# Tuning a nanobody against a bacterial metallopeptidase

The target is a bacterial protein containing a metallopeptidase domain, and the binder is a 114-residue nanobody.

Target sequence: MSRKLLGLFISFAIAGLMQSSAFALDLRWQSNPILVCLPPNPNSTLMKQAFQEWQKVTKDKVTFNFLTADSCPNAKITVSYAPNKTKSLTSYSYRGNYFTKANIEMGLLTKEGNPAPKDVLLLLMEHEIGHAIGITGHTNTPKSVMQPTVKAGYTITNDSINEVYRLYK

Starting nanobody: QVQLVESGGGLVQAGGSLRLSCAASGSSSSYDLIGWYRQAPGKQRELVAAIISYGIIAYADSVKGRFTLSRDNAKNTVYLQMNSLKPEDTAVYYCNVRSSYEYWGQGTQVTVSS

Computed backbone of the complex, before any changes:
């Protein structure tokens, strides 16, 4: 004599929680090279160097083409500079698992309100580019440019490089 | 514990605007994500706009340029400014906070008439 199990109602609740965690999206650019619009600004030389560092350390897994202009309607990544801000902002749009457009607004001040030194600013630019190519979180890896706070002497570490390889298989 | 109170939904004609607000209570905790999802009848809930980690704002492509997400840290409130609304934007909009746990608001209906 078999009794019907009550377990059917319990499994329904567990499935709902798993579906909620399954909505985290891995985003990547579909195009390669990724078209980048840099404004005609002295900081754009350093910003280009920051993009090229990601290309170098990933061994061309991500690659970039650059335009220098005030506006590039067809660019995938745009950059702007905020000389009076201490914080940077990466904003993007996506469709499915692909980015469609991103903007990096670079703050140029340290948290103390002084112009950021060039070596620190380069690392801050690398940090924001990491977000714009799909690294959505931060790491605790020592001296990683993808830590929440970046200091002189930091670098793009292997965990960040491996995340790019995971996203851009 | 975090409780989320949404407001600002309603009925609006196509081309109109609405501003949604989400006030978070008990929110001394940092967030991995705070933002808005929407669910239209018969469709899966989709991310509309979110602040993800400090310094990242994400938008669904269908709303980029029309919707603007902002945050008032002093009030622990996020706002979704929705401009140039289309009938396709008709949905229940849910505020979402993700940290150690995930929290959802009750939802607010947005209806865009043609």
């Amino acid at each position: 004599m078999s009794r019907k199990l009550l377990g059917l109602f319990i499994s329904f609740a567990i499935a709902g929680l798993m579906q909620s965690s399954a909505f985290a999206l891995d985003l990547r650019w579909q195009s390669n090279p990724i078209l980048v619009c840099l404004p005609p600004n002295p900081n754009s030389t350093l910003m280009k160097q920051a993009f090229q560092e990601w290309q170098k350390v990933t061994k061309d897994k991500v690659t970039f083409n650059f335009l220098t202009a005030d506006s590039c309607p067809n660019a995938k990544i745009t950059v702007s500079y905020a000389p009076n801000k201490t914080k940077s902002l990466t904003s993007y749009s996506y469709r499915g698992n692909y980015f469609t457009k991103a903007n990096i607004e670079m703050g140029l001040l340290t948290k103390e309100g002084n112009p950021a030194p060039k070596d620190v600013l380069l690392l801050l630019m690398e940090h924001e580019i990491g977000h714009a190519i799909g690294i959505t979180g931060h790491t605790n890896t020592p001296k990683s440019v993808m830590q929440p706070t970046v200091k002189a002497g930091y670098t793009i570490t292997n965990d960040s490089i491996n995340e790019v390889y995971r996203l851009y298989k | 514990q975090v409780q989320l109170v949404e407001s600002g939904g309603g009925l609006v004609q196509a081309g109109g605007s609405l501003r949604l607000s989400c006030a978070a209570s008990g929110s001394s905790s940092s967030y991995d994500l705070i933002g808005w999802y929407r669910q239209a009848p018969g469709k899966q809930r989709e991310l509309v706009a979110a602040i993800i980690s400090y310094g990242i704002i994400a938008y669904a492509d269908s709303v980029k340029g029309r919707f603007t997400l902002s945050r008032d840290n002093a009030k622990n409130t996020v706002y979704l400014q929705m401009n140039s609304l289309k009938p396709e934007d008709t949905a229940v909009y849910y505020c979402n906070v993700r940290s150690s746990y995930e929290y959802w608001g009750q939802g607010t209906q947005v209806t865009v008439s043609s």

Residues are numbered sequentially along each chain, without an antibody numbering scheme. All structures and changes in binding here are computational predictions, with nothing measured in the lab.

The starting design lays its CDR2 along a target strand. Binder G55, I57 and Y59 form backbone hydrogen bonds with target T90, Y92 and Y94, much like an extra strand in a sheet. Binder I56 rests against target Y92, H131 and T136, while binder S53 hydrogen-bonds to the target's T136 backbone.

The nanobody framework joins in too: its L47 leans on target Y94, its K64 meets target S93, and its D61 pairs with the target's Y94 backbone and forms a salt bridge with target R95. Each mutant is built on the running best and compared with it, beginning with this design.

## S53L+G55S+I56F

The predicted effect of S53L+G55S+I56F is strongly negative, and the nanobody no longer has a reliable placement on the target. Leucine removes the hydroxyl that binder S53 could offer the target's T136 backbone. Serine restricts the backbone at binder 55, and phenylalanine brings a large ring to where I56 sat among target Y92, H131 and T136. Any of these could be responsible.

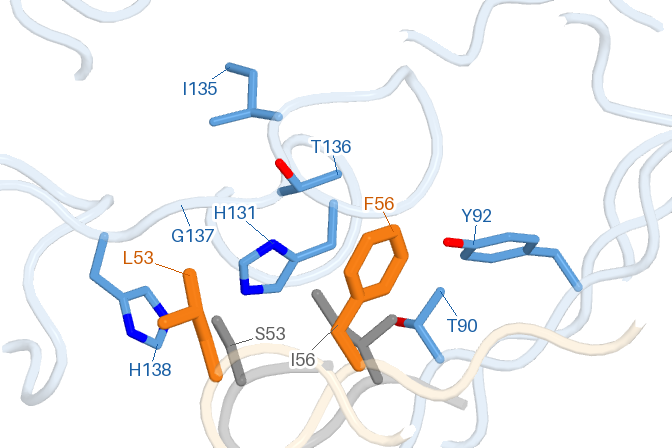
Binder I56F and S53L near target Y92, H131 and T136, with old side chains in gray, new ones in orange and target residues in blue. Only one of the repeated predictions is pictured each time, with dashes for its possible hydrogen bonds; some don't hold up in repeat predictions, and the text doesn't count them.

## I57V

I57V alone makes a much poorer predicted binder, with no dependable pose. Binder I57 lies against target L89 while its backbone pairs with target T90 and Y92. Valine is just one carbon smaller and normally suits strands well. Reduced cover of L89 may matter, though the contacts hardly explain so large a loss.

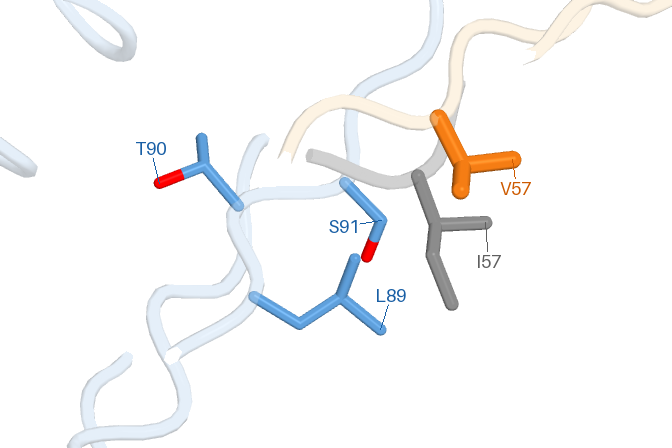
Binder I57V beside target L89, T90 and S91.

## A58V

A58V is also predicted to be very harmful, leaving the binding mode uncertain. The methyl group of binder A58 touches target Y92. Valine branches right next to the backbone, which may be an awkward shape so close to that ring.

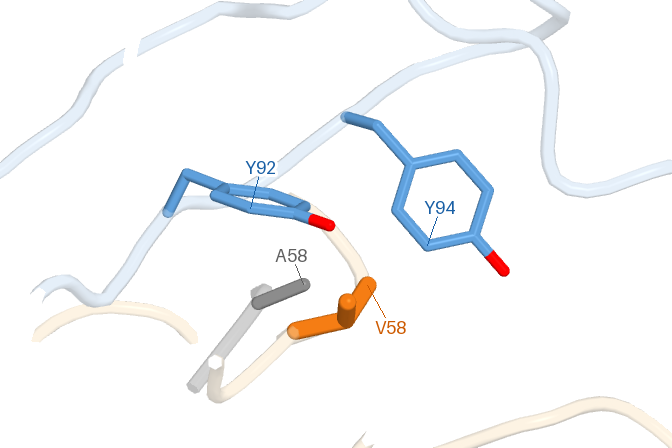
Binder A58V next to target Y92 and Y94.

## Y54S+I57W+R98K

With Y54S+I57W+R98K, the predicted effect is sharply negative and no convincing complex emerges. Binder Y54 only grazes target H138, and binder R98 has no consistent partner. That makes the bulky tryptophan the natural suspect, since it replaces binder I57 beside target L89 in the middle of the paired strand. This mutant does not isolate it, however.

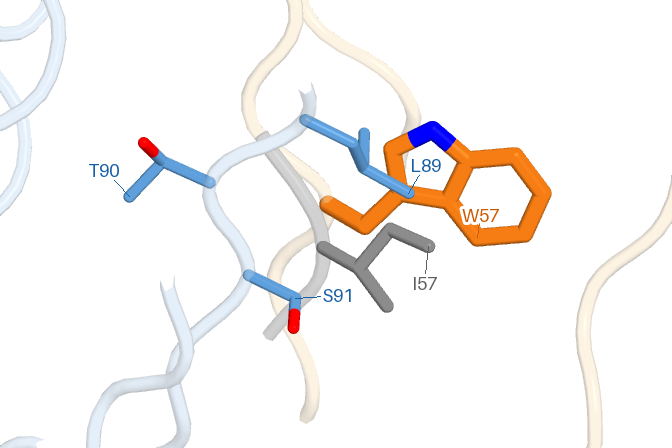
Binder I57W with target L89, T90 and S91.

## I52F

The I52F mutant is a far poorer predicted binder and cannot be placed with confidence. Binder I52 merely brushes target Y92 and T136, but light contact need not mean spare room. A rigid ring may crowd those residues or disturb the shape of CDR2 itself.

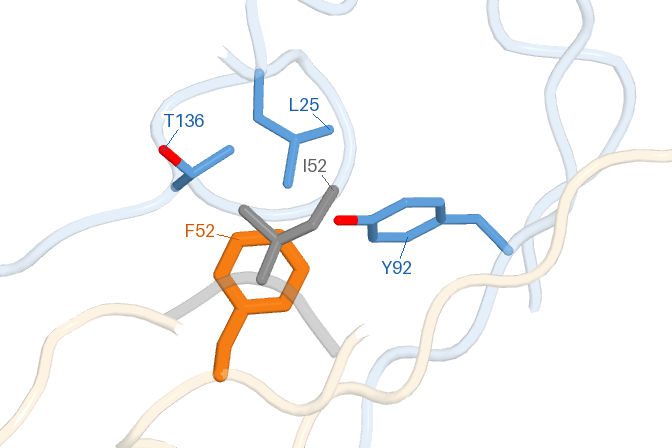
Binder I52F near target L25, Y92 and T136.

## I57L+A58L

I57L+A58L is predicted to be helpful and becomes the running best. Binder L57 keeps the backbone bonds to target T90 and Y92, and its side chain now meets target S91 as well as L89. Binder L58 extends beyond target Y92 to reach L27 and Y94. The pose shifts, and binder I52 settles against target T136.

Leucine branches one carbon farther out than valine, so at binder 58 it may clear the nearest ring and fill the hydrophobic space beyond. That would fit the A58V result, although the two leucines arrive together and share the credit.

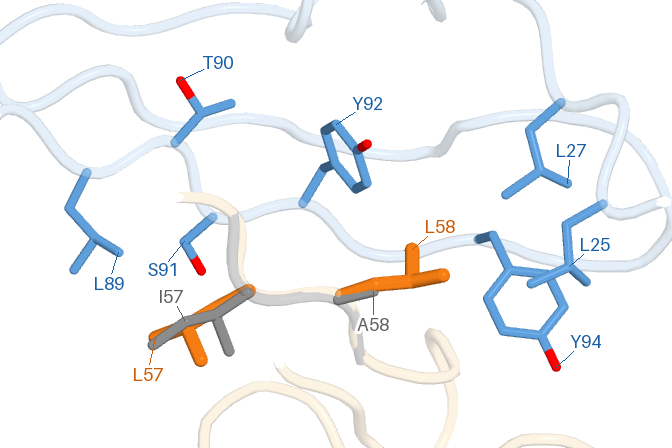
Binder I57L and A58L among target L27, L89, S91, Y92 and Y94.

## I52T+G55Q+L57F

Predicted binding falls steeply with I52T+G55Q+L57F, and the pose becomes unreliable. Threonine shortens the binder side chain that now touches target T136, glutamine replaces the flexible glycine paired with target T90, and phenylalanine displaces leucine over target L89 and S91. With changes spread across CDR2, the cause stays open. The design with both leucines remains the running best.

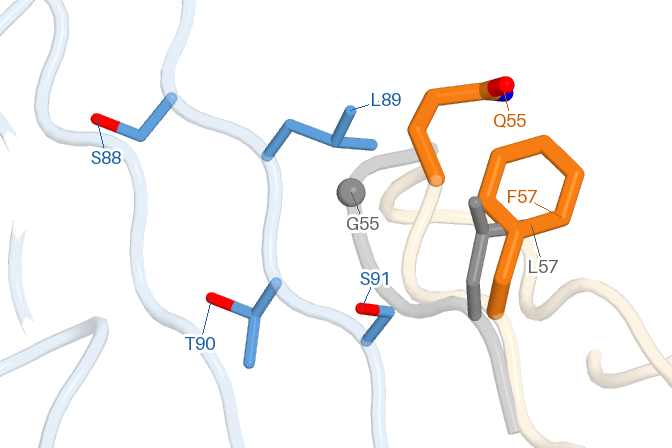
Binder L57F and G55Q along target S88, L89, T90 and S91.

## G55D+I56V+S99L

G55D+I56V+S99L has a positive predicted effect, and all three mutations are carried forward. In a shifted pose, binder D55 retains the backbone bond to target T90 and adds hydrogen bonds to target H127 and H131. Binder V56 still contacts target Y92 and H131 but gives up T136. Binder 99, in CDR3, has no stable contact before or after.

A carboxylate is a good partner for histidines, so the aspartate is a plausible source of the gain, though it is not tested alone. It also sits near the negatively charged target E128, a possible cost that the mutant as a whole overcomes.

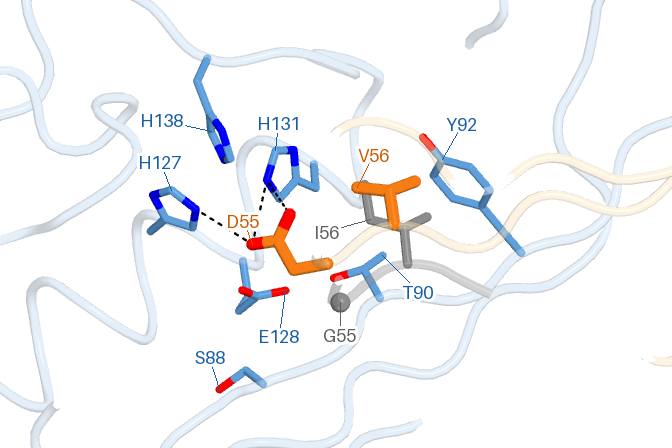
Binder G55D and I56V near target T90, Y92, H127, E128 and H131.

## Y54K+D55E

Y54K+D55E yields a poorer predicted binder. In the running best, binder Y54 rests on target H138 and hydrogen-bonds to the target's P148 backbone, and lysine keeps neither interaction. Binder E55 bonds to target H127, H131 and now H138, but it loses the backbone bond to target T90 and remains close to E128.

Reaching another histidine is apparently not enough. The longer acid may pull the strand out of its pairing, or the missing tyrosine may account for the decline. Both mutations are dropped.

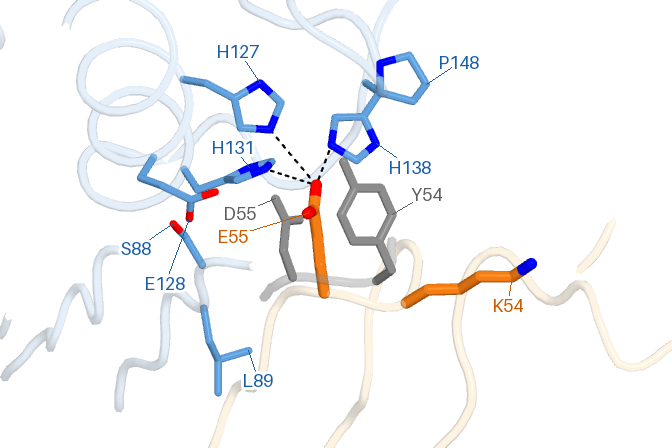
Binder D55E and Y54K around target H127, E128, H131, H138 and P148.

## L57A+L58F+E102Q

The combination L57A+L58F+E102Q is predicted to be highly harmful, and no trustworthy pose remains. Alanine removes most of the binder side chain covering target L89 and S91, while phenylalanine must fit where leucine lay among target L27, Y92 and Y94. Binder E102, which hydrogen-bonds to target S20, also loses its charge. Too little bulk at one position and too much at the next is a reasonable guess.

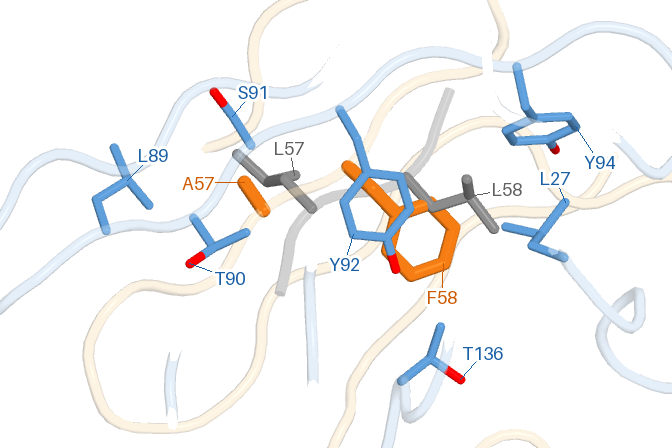
Binder L58F and L57A near target L27, L89, S91, Y92 and Y94.

## D55P+L57F

For D55P+L57F the predicted effect is heavily negative, with the nanobody's placement unresolved. Proline lacks both a backbone NH and the carboxylate that binder D55 presents to target H127 and H131, and it could distort the pairing with target T90. Phenylalanine again replaces binder L57, but again in company, so its own effect is unknown.

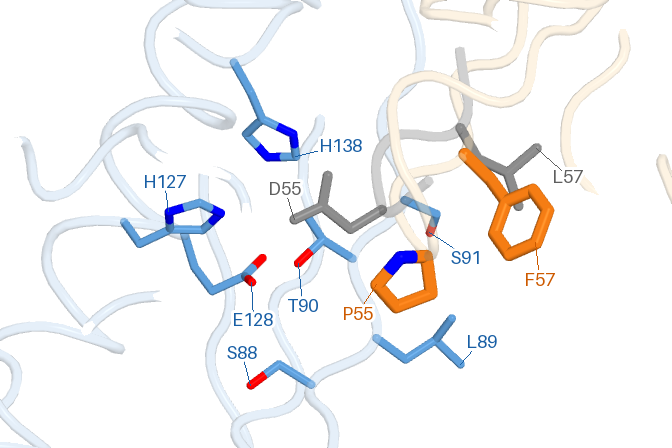
Binder D55P and L57F beside target L89, T90, H127 and E128.

## L57G+L58F+Y59V

L57G+L58F+Y59V is a much poorer predicted binder, without a credible docking arrangement. Glycine strips away the binder side chain on target L89 and S91 and loosens the strand. Phenylalanine enlarges the residue facing target L27, Y92 and Y94. Valine could in principle keep the backbone bonds from binder 59 to target Y92 and Y94, but such bonds probably depend on the surrounding side chains fitting.

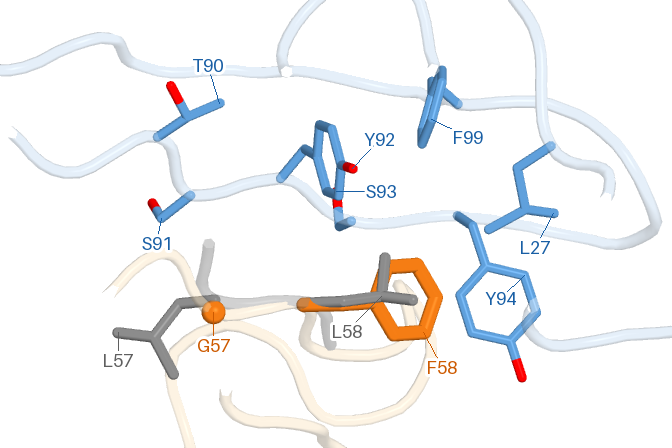
Binder L58F and L57G, laid onto the earlier design's pose, near target L27, S91, Y92 and Y94.

## L57R+S100G

L57R+S100G is predicted to be harmful, so the running best stands. The pose shifts, yet binder R57 still lies on target L89 and S91 and keeps its backbone bonds to T90 and Y92. Binder 100 has no lasting contact as either serine or glycine.

Arginine's long carbon stem can probably stand in for part of a leucine. The contacts do not explain the loss, which might come from the added charge or from a floppier CDR3.

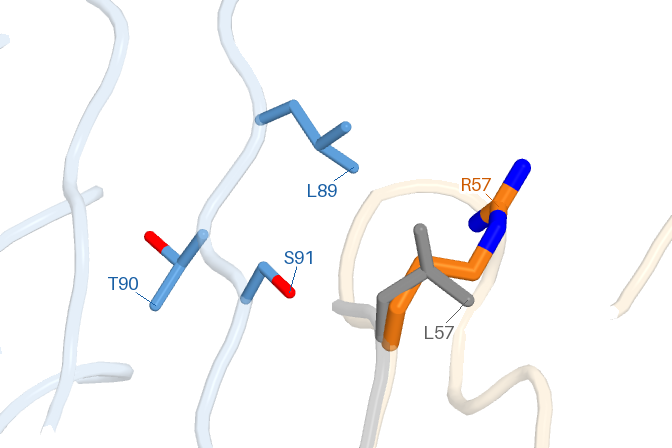
Binder L57R against target L89, T90 and S91.

## D32S+L99P

Next comes D32S+L99P, whose predicted effect is negative. Neither binder position, one in CDR1 and one in CDR3, holds a regular target contact before or after. The pose moves nonetheless, bringing binder Y37 onto target F23 and binder E102 onto target M18. Proline may reshape CDR3, but these added contacts do not account for the decline, and the mutations are not kept.

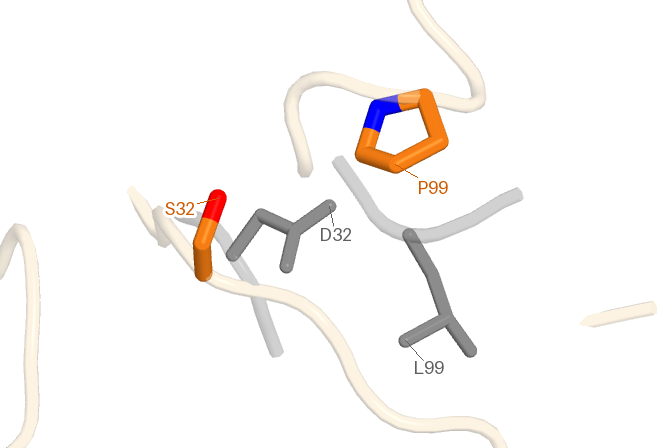
Binder L99P and D32S, with the old binder laid onto the new pose and no target residue close enough to be drawn.

## Y101R

Y101R makes a better predicted binder and is kept. Neither tyrosine nor arginine at this CDR3 position engages the target consistently, so direct contacts offer no explanation. An effect on loop shape or overall charge is possible.

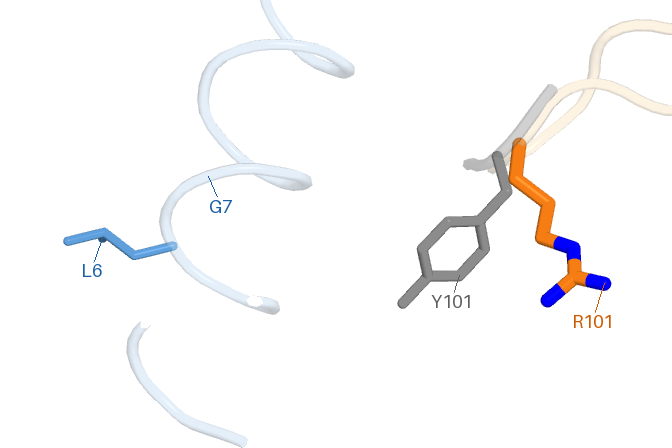
Binder Y101R with target L6 and G7.

## The final design

The overall best carries G55D+I56V+I57L+A58L+S99L+Y101R. It is a far better predicted binder than the start, and its modelled interface is confident.

Final nanobody: QVQLVESGGGLVQAGGSLRLSCAASGSSSSYDLIGWYRQAPGKQRELVAAIISYDVLLYADSVKGRFTLSRDNAKNTVYLQMNSLKPEDTAVYYCNVRLSREYWGQGTQVTVSS

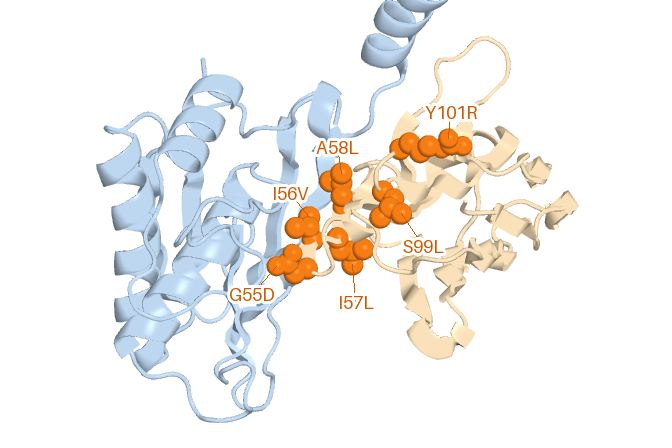
The whole final complex, with the target in pale blue, the binder in pale orange and side chains that differ from the start as orange spheres.

## What this target wants

The predictions favor a binder that pairs with the target strand from T90 to Y94, using the backbones of binder 55, 57, 59 and 61. Framework L47 and A60 support this against target Y94, and binder D61 supplies an acid for target R95. From CDR3, binder R98 contacts target F23.

Along CDR2, the favored pattern is a short acid at binder 55 for target H127 and H131, a modest hydrophobic residue at 56 for target Y92 and H131, and leucines at 57 and 58. The first leucine covers target L89 and S91, and the second reaches target L27, Y92 and Y94. Binder I52 and S53 are worth keeping beside target T136. Arginine is favored at binder 101, for reasons that remain unclear.

The clearest things to avoid are phenylalanine at binder 52 and valine at 57 or 58, each predicted to be very harmful on its own. Aromatic rings at binder 56 to 58, tiny or charged residues at 57, and proline or longer side chains at 55 also appear in poorer predicted binders, though only alongside other mutations. Extra contacts alone are no guarantee: the predictions favor adding them while the backbone pairing stays intact.